The target is a lysozyme inhibitor LprI-like N-terminal domain-containing protein from Rhodobacterales.

Target sequence: MKRLLAAMLCAFCVPSAVFSDPATECGGSSQVEIGACVAETLERVDLTVDIYLGFAMRAAEALDEITGRSSAVPALDAGQAAWSAYRDAHCDYVGATFGGGSGTAIGVDSCKIKLGRDRAEDLMRYAQ

Starting minibinder sequence: QSEEEILRRFREDLRMLAEYNRRNPDSRKGFRIPPEFKRFLREVLLGRGNSPGPPALSLETMREMAKLAREFLR

Backbone model:
């Protein structure tokens, strides 16, 4: 009886955070363990973005070659640079919302992971 | 499948991709990625490979994949 009520309350309280929160995904027993896991996850996400950008850029080069235009490659380059600058600035703001508290680094890295995953999905579409 | 097998398949798929595009130099469709390679990339890099649960790819394997992609694509 009590365990069923607790499970229902947990389901109501945290449905979205469980699916999208990199710190929860890591599941370590301490902030040090969670921080290390989140930092490694961010590096994996950044490598994923780099790999997908490579395929997308190759597709953009082929398109410009076919069309005889110098448009897809420079637009993708500029878009990636703008995305990278946006991610850094936005996640710095997310870090600032911690007011100097503990967990700031985890919060910043988690923000970067979420935006990096979204970017990788976008770049995979462009590699068509 | 093991990480060694994933890396071997990725390297072979990159090699086949280069040959696929070389055989179609006059295609108006440009650079093409075979659908099965695209599914493999999504599964390994975006699916469970970047999520909690089964162990994600090691950073060493991920770095090697990024290096190979850079060499074969750019």
């Amino acid at each position: 009886m009590k365990r069923l009520l607790a499970a229902m309350l947990c389901a109501f309280c945290v449905p979205s955070a469980v699916f999208s929160d990199p710190a929860t995904e890591c599941g370590g027993s301490s902030q040090v363990e969670i921080g290390a896991c989140v930092a490694e996850t961010l590096e994996r996400v950044d490598l994923t973005v780099d790999i997908y950008l490579g395929f997308a850029m190759r597709a953009a080069e082929a398109l410009d070659e076919i069309t005889g235009r110098s448009s897809a490659v420079p637009a993708l380059d500029a878009g990636q640079a703008a995305w990278s600058a946006y991610r850094d600035a936005h996640c710095d703001y997310v870090g600032a919302t911690f007011g100097g508290g503990s967990g700031t680094a985890i919060g910043v890295d988690s923000c970067k992971i979420k935006l990096g995953r979204d970017r990788a999905e976008d770049l995979m579409r462009y590699a068509q | 499948q093991s990480e060694e097998e994933i890396l071997r398949r990725f390297r072979e798929d990159l090699r086949m991709l280069a040959e696929y595009n070389r055989r179609n130099p006059d295609s108006r469709k440009g650079f093409r990625i075979p659908p099965e390679f695209k599914r493999f990339l999504r599964e390994v890099l975006l699916g469970r490979g970047n999520s909690p649960g089964p162990p994600a790819l090691s950073l060493e394997t991920m770095r090697e994949m990024a290096k190979l992609a850079r060499e074969f694509l750019r």

However plausible they look, all the structures and binding effects here are computed, not measured.

What happens when the binder has tryptophan in place of Ile33?

Result: Predicted affinity is lower. Both side chains reach from a loop to the target's Phe55 and Ala127, but with tryptophan, binder Leu17 and Phe37 lose Phe55, even as binder Ala69 gains it. The large ring may crowd its neighbours. The starting sequence remains the working design.

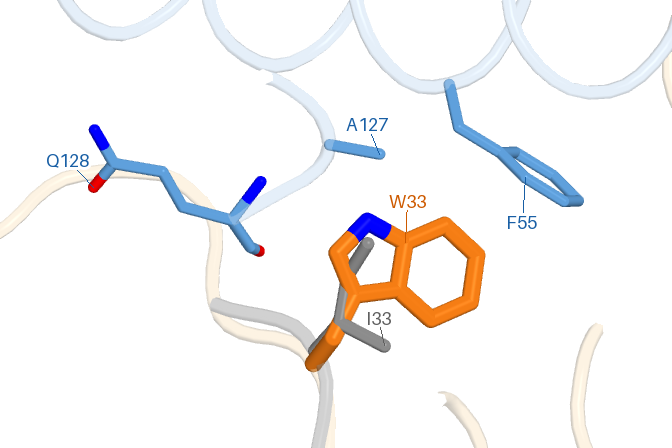
Tryptophan in place of Ile33 near target Phe55, Ala127 and Gln128, with the old side chain gray, the new one orange and target residues blue. Here and below, any dashes link polar atoms that lie close in one sampled model; a bond that most other predictions lack is treated as absent in the text.

How does the binder fare with glutamate in place of Met62, in its third helix?

Result: The swap lowers predicted affinity. Methionine lies against the target's Arg44 and Leu47. Glutamate forms a salt bridge with Arg44 but gives up Leu47, suggesting that the charge pair does not repay the lost nonpolar contact. Methionine stays.

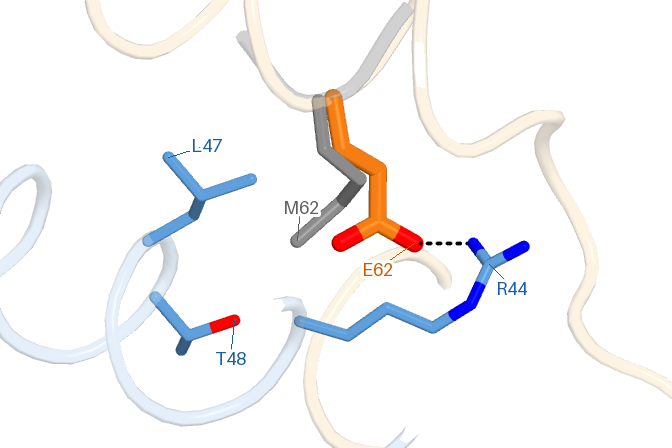
Glutamate in place of Met62, beside target Arg44, Leu47 and Thr48.

What about aspartate in place of Phe31, together with phenylalanine in place of Arg74?

Result: Predicted affinity is lower for the pair, and neither is kept. The binder's loop residue Phe31 covers target Phe55, Arg58 and Ala59, whereas aspartate finds no lasting partner. At the binder's end, Phe74 reaches target Leu53, Gly54 and Met57, where arginine had no regular contact. Losing the ring at 31 is a plausible cost, though the swaps cannot be judged separately.

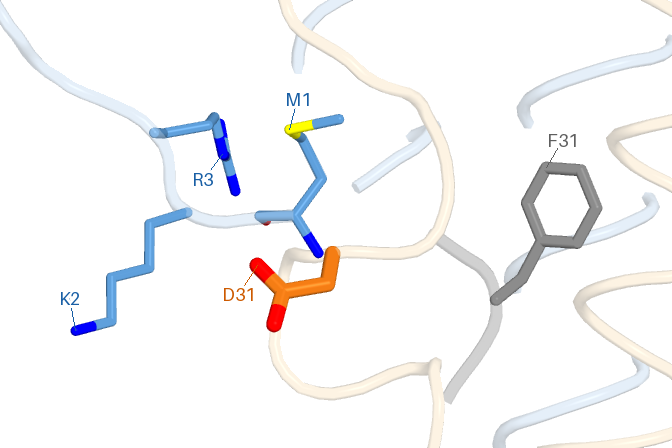
Aspartate in place of Phe31, with the old binder overlaid on the new pose and target Met1, Lys2 and Arg3 drawn.

What does tyrosine in place of Phe72 do in the binder's third helix?

Result: Predicted affinity is higher, and this becomes the working design. Neither ring stays in touch with the target, so the contacts do not explain the gain. The added hydroxyl might suit a partly exposed position.

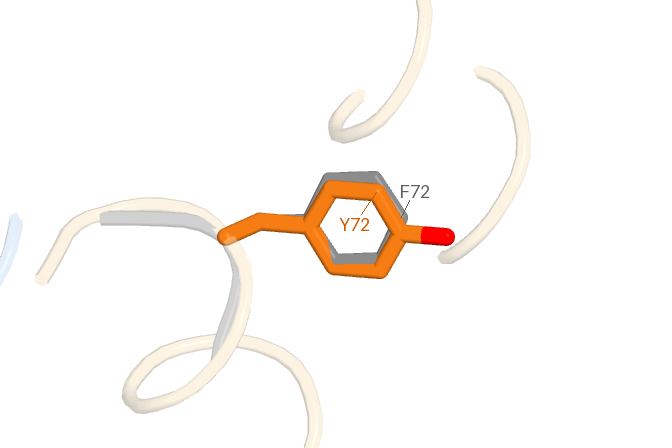
Tyrosine in place of Phe72, with no target residue near enough to draw.

What follows from tyrosine in place of Leu45 and valine in place of Ala69?

Result: Predicted affinity is much lower, so both are dropped. Leu45, in the binder's second helix, nestles against target Thr48, Ile51 and Tyr52; tyrosine only grazes Thr48 and Tyr52. Val69, in the third helix, keeps alanine's contact with target Ile51 and adds Gly54 and Phe55. The long, flat ring may fit poorly at 45, but valine could share the blame.

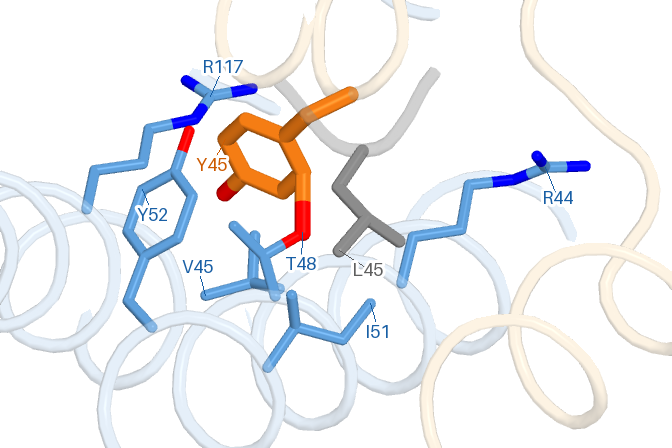
Tyrosine in place of Leu45, among target residues including Thr48, Ile51 and Tyr52.

How do asparagine in place of Asp26 and phenylalanine in place of Leu59 work out?

Result: Together they give lower predicted affinity and are set aside. Asparagine loses the binder loop's faint contact with target Ile66. Phe59, in the third helix, meets target Glu40, Glu43 and Arg44 just as leucine does, while binder Leu73 loses target Gly54. These small differences point to no clear cause.

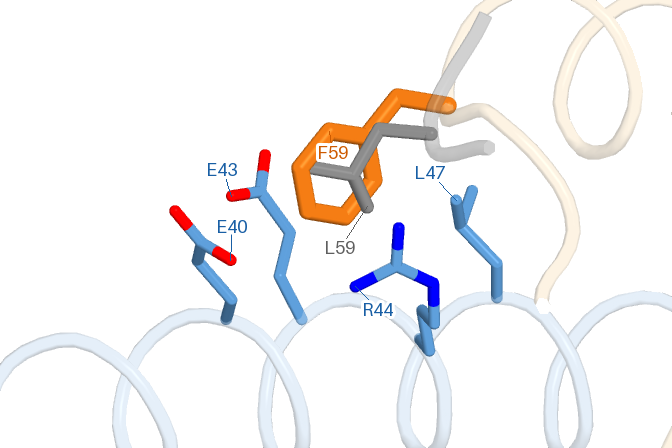
Phenylalanine in place of Leu59, beside target Glu40, Glu43, Arg44 and Leu47.

What if the binder's first helix carries phenylalanine in place of Leu14?

Result: Predicted affinity is about the same. Either side chain rests on target Phe55. Binder Phe31 gains contact with that ring and binder Leu73 reaches target Arg58, but binder Leu17 loses Phe55, so the changes may cancel. The working design keeps leucine.

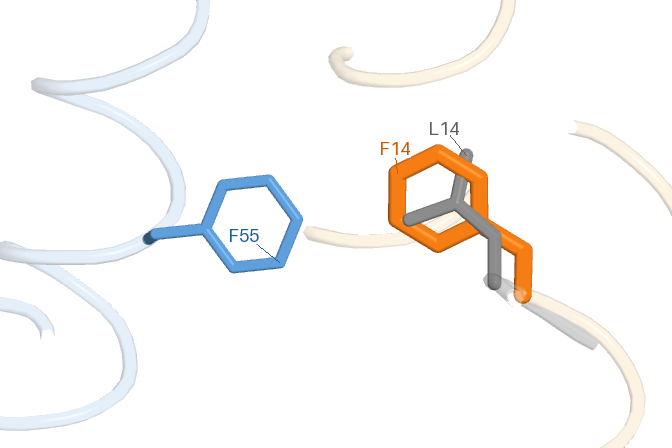
Phenylalanine in place of Leu14, next to target Phe55.

What comes of phenylalanine in place of Ala56, in the loop before the binder's third helix?

Result: The variant has lower predicted affinity and is not carried forward. Alanine just brushes target Arg44, and phenylalanine lies more fully against it. Rings can pair well with arginine, so the contacts leave this loss unexplained; perhaps the loop accommodates the bulk poorly.

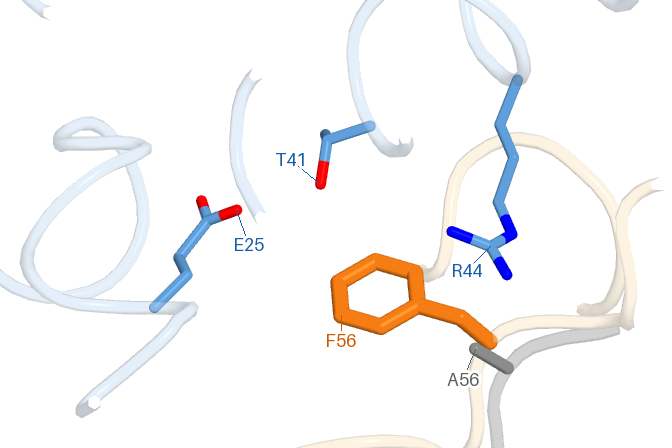
Phenylalanine in place of Ala56, near target Glu25, Thr41 and Arg44.

What happens with phenylalanine in place of both Asp26 and Leu59?

Result: Predicted affinity is lower, and the working design stands. Phe26 loses aspartate's light touch on target Ile66, Phe59 retains target Glu40, Glu43 and Arg44, and binder Leu73 gains target Arg58. Both steps with Phe59 also remove Asp26, so either change could be responsible.

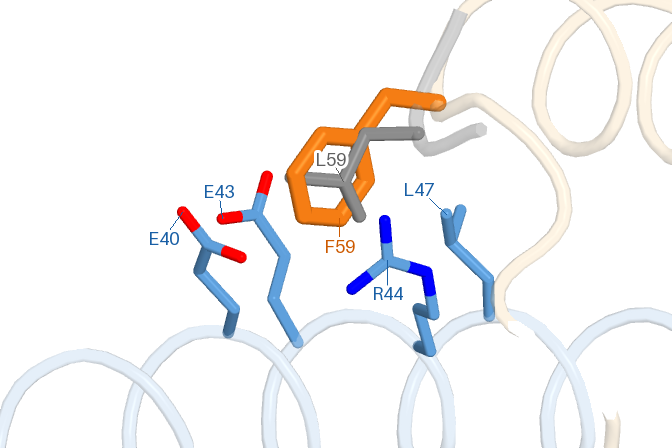
Phenylalanine in place of Leu59, with target Glu40, Glu43, Arg44 and Leu47 around it.

How does the third helix take valine in place of Met62 and lysine in place of Arg70?

Result: With these swaps, predicted affinity is higher, and both enter the working design. Valine lets go of target Thr48, which methionine touches in the preceding design, but holds Arg44 and, unlike glutamate, Leu47. Neither arginine nor lysine at 70 engages the target. Elsewhere, binder Lys38, Asn50 and Ala56 gain contact with target Gln128, Glu25 and Arg44, respectively. A compact nonpolar residue at 62 may let the binder settle better, though this step cannot assign the credit.

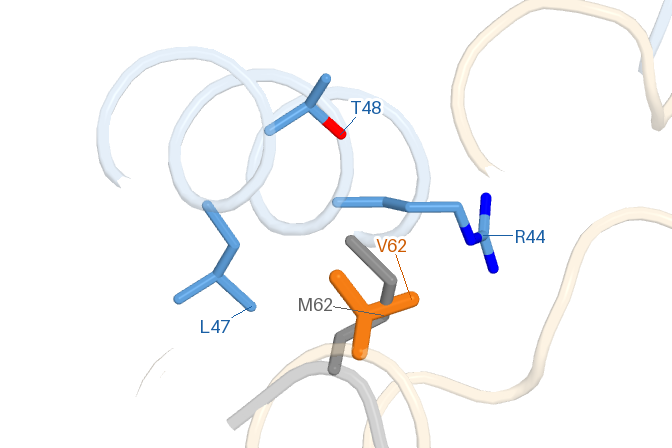
Valine in place of Met62, beside target Arg44, Leu47 and Thr48.

What is the effect of tyrosine in place of Phe37, in the binder's second helix?

Result: Predicted affinity comes out lower. Phenylalanine sits against target Phe55, but with tyrosine the binder repositions and this residue meets target Leu4 and Met8 instead. Binder Phe31 also loses target Arg58 and Ala59. The hydroxyl may be unwelcome in the nonpolar cluster around Phe55, and phenylalanine stays.

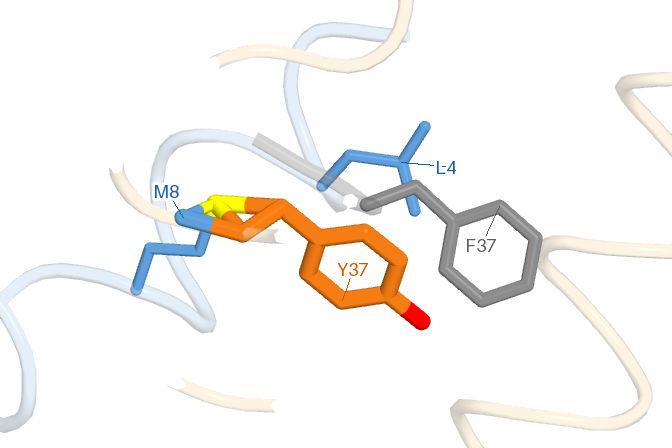
Tyrosine in place of Phe37, with the old binder overlaid on the new pose and target Leu4 and Met8 drawn.

And what about lysine in place of the binder's Leu45?

Result: This step yields lower predicted affinity and is discarded. Lysine keeps none of leucine's contacts with target Thr48, Ile51 and Tyr52. Binder Leu41 also loses its packing and backbone hydrogen bond with Tyr52, although the backbone of binder Gly47 gains a bond to Thr48. A charged tip probably suits this largely nonpolar patch poorly.

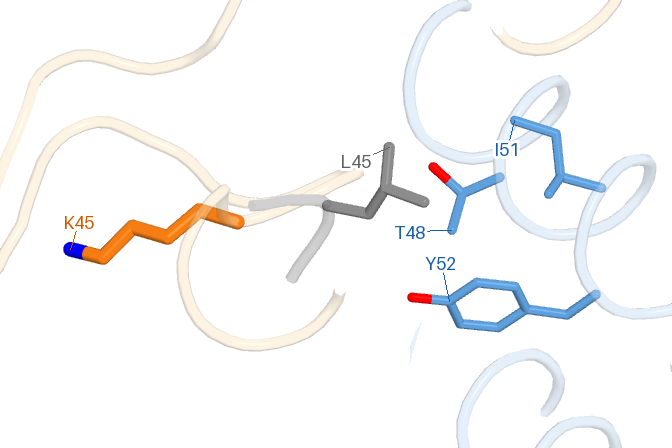
Lysine in place of Leu45, near target Thr48, Ile51 and Tyr52.

What do valine in place of Leu59 and lysine in place of Ala66 do to the third helix's contacts and the outcome?

Result: Predicted affinity is lower, and neither swap survives. The shorter valine keeps target Glu40 but loses Glu43 and Arg44. Lysine trades alanine's contact with target Ile51 for Leu47 and a salt bridge to Glu43. The binder sits differently, with its Leu14 off target Phe55. Either swap may disturb the fit, and the salt bridge does not rescue it.

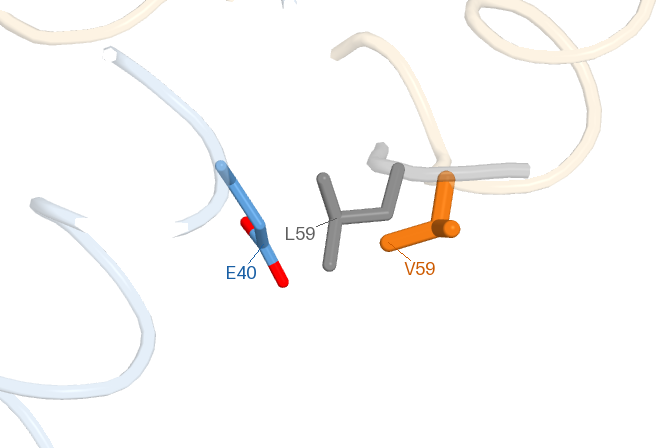
Valine in place of Leu59, with the old binder overlaid on the new pose and target Glu40 drawn.

How does the binder respond to phenylalanine in place of Lys38 and proline in place of Ala56?

Result: Predicted affinity is essentially unchanged. Phe38, in the second helix, keeps lysine's partners, target Met124 and Gln128, and Pro56 still touches target Arg44. New hydrogen bonds form to the backbone of target Ala127 and Gln128, while binder Asn50 loses target Glu25. Both positions seem to allow some variety, unless the swaps offset each other. The working design stays as it is.

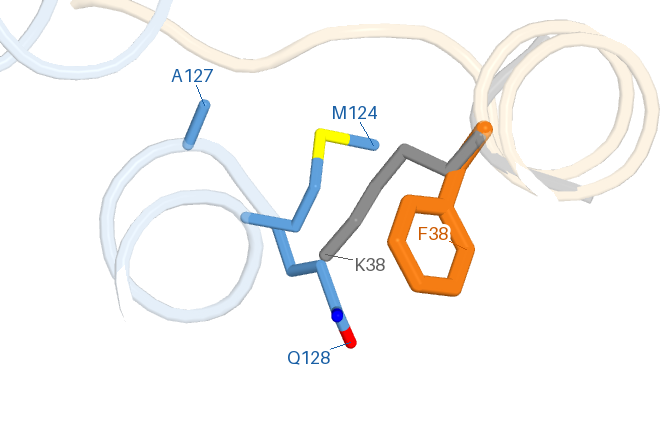
Phenylalanine in place of Lys38, beside target Met124, Ala127 and Gln128.

What does the binder make of glutamate in place of Leu45?

Result: Predicted affinity is far lower, so leucine remains. Glutamate leaves target Thr48, Ile51 and Tyr52 and finds no stable alternative. The whole binder moves, its Leu14 losing target Phe55 and its Phe31 losing target Ala59. Since both charges fare badly here, and tyrosine does in a paired swap, the site probably needs leucine's shape as well as its nonpolar character.

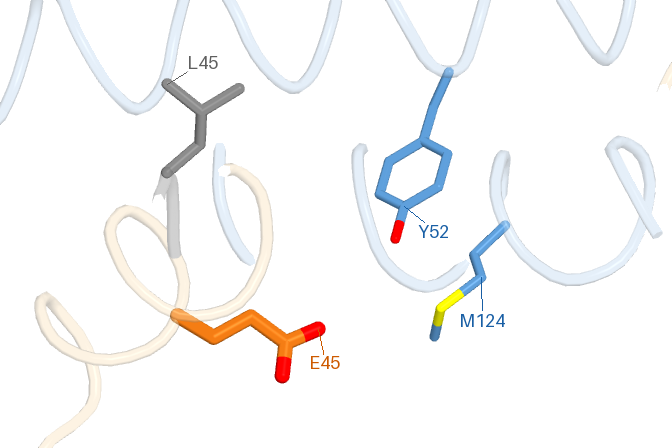
Glutamate in place of Leu45, with the old binder overlaid on the new pose and target Tyr52 and Met124 drawn.

What results from tyrosine in place of Phe37 combined with proline in place of Ala56?

Result: Lower predicted affinity rules out the pair. Proline preserves alanine's contact with target Arg44, but Tyr37 leaves target Phe55 and has no consistent partner. The binder changes position, and its Phe31 again loses target Arg58 and Ala59. Tyrosine alone causes a similar loss, making it the likelier cause.

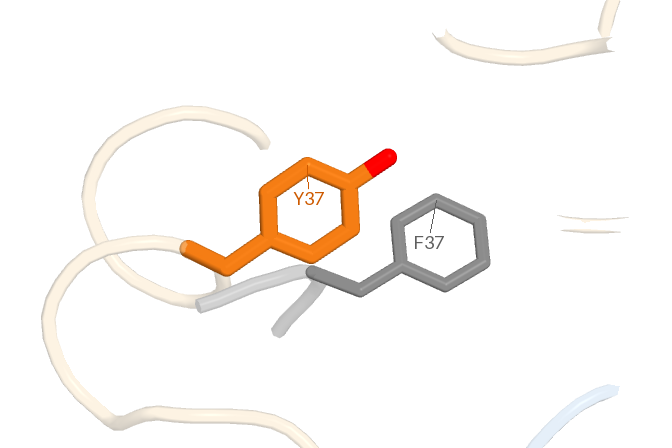
Tyrosine in place of Phe37, with the old binder overlaid on the new pose and no target residue near enough to draw.

The best design overall has valine in place of Met62, lysine in place of Arg70 and tyrosine in place of Phe72. Its predicted affinity is much higher than the starting design's, and its interface is modelled with confidence.

Final sequence: QSEEEILRRFREDLRMLAEYNRRNPDSRKGFRIPPEFKRFLREVLLGRGNSPGPPALSLETVREMAKLAKEYLR

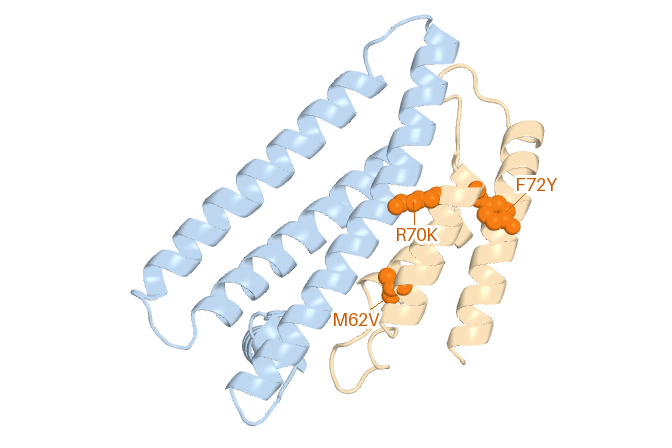
The final complex, with the target pale blue, the binder pale orange and the side chains that differ from the start as orange spheres.

The predictions favor a binder that covers the target's helical face with well-fitted nonpolar side chains. Target Phe55 gathers binder Leu14, Leu17, Ile33, Phe37, Leu41 and Leu73, with binder Phe31 alongside on Arg58 and Ala59. Phenylalanine is tolerated at 14, but isoleucine is preferred to tryptophan at 33 and phenylalanine to tyrosine at 37. The patch of target Thr48, Ile51 and Tyr52 calls for leucine at binder position 45.

Along the binder's third helix, the favored combination is Leu59 against target Glu40, Glu43 and Arg44, nonpolar Val62 against Arg44 and Leu47, and small Ala66 against Ile51. Binder Arg42 and Arg63 form modelled salt bridges with target Glu121 and Glu43, though no step tests them. Off the interface, tyrosine is preferred to phenylalanine at 72.

The predictions advise against charge at binder position 45, glutamate at 62 and a bulky ring at 56, and more generally against giving up a snug nonpolar contact for a new salt bridge.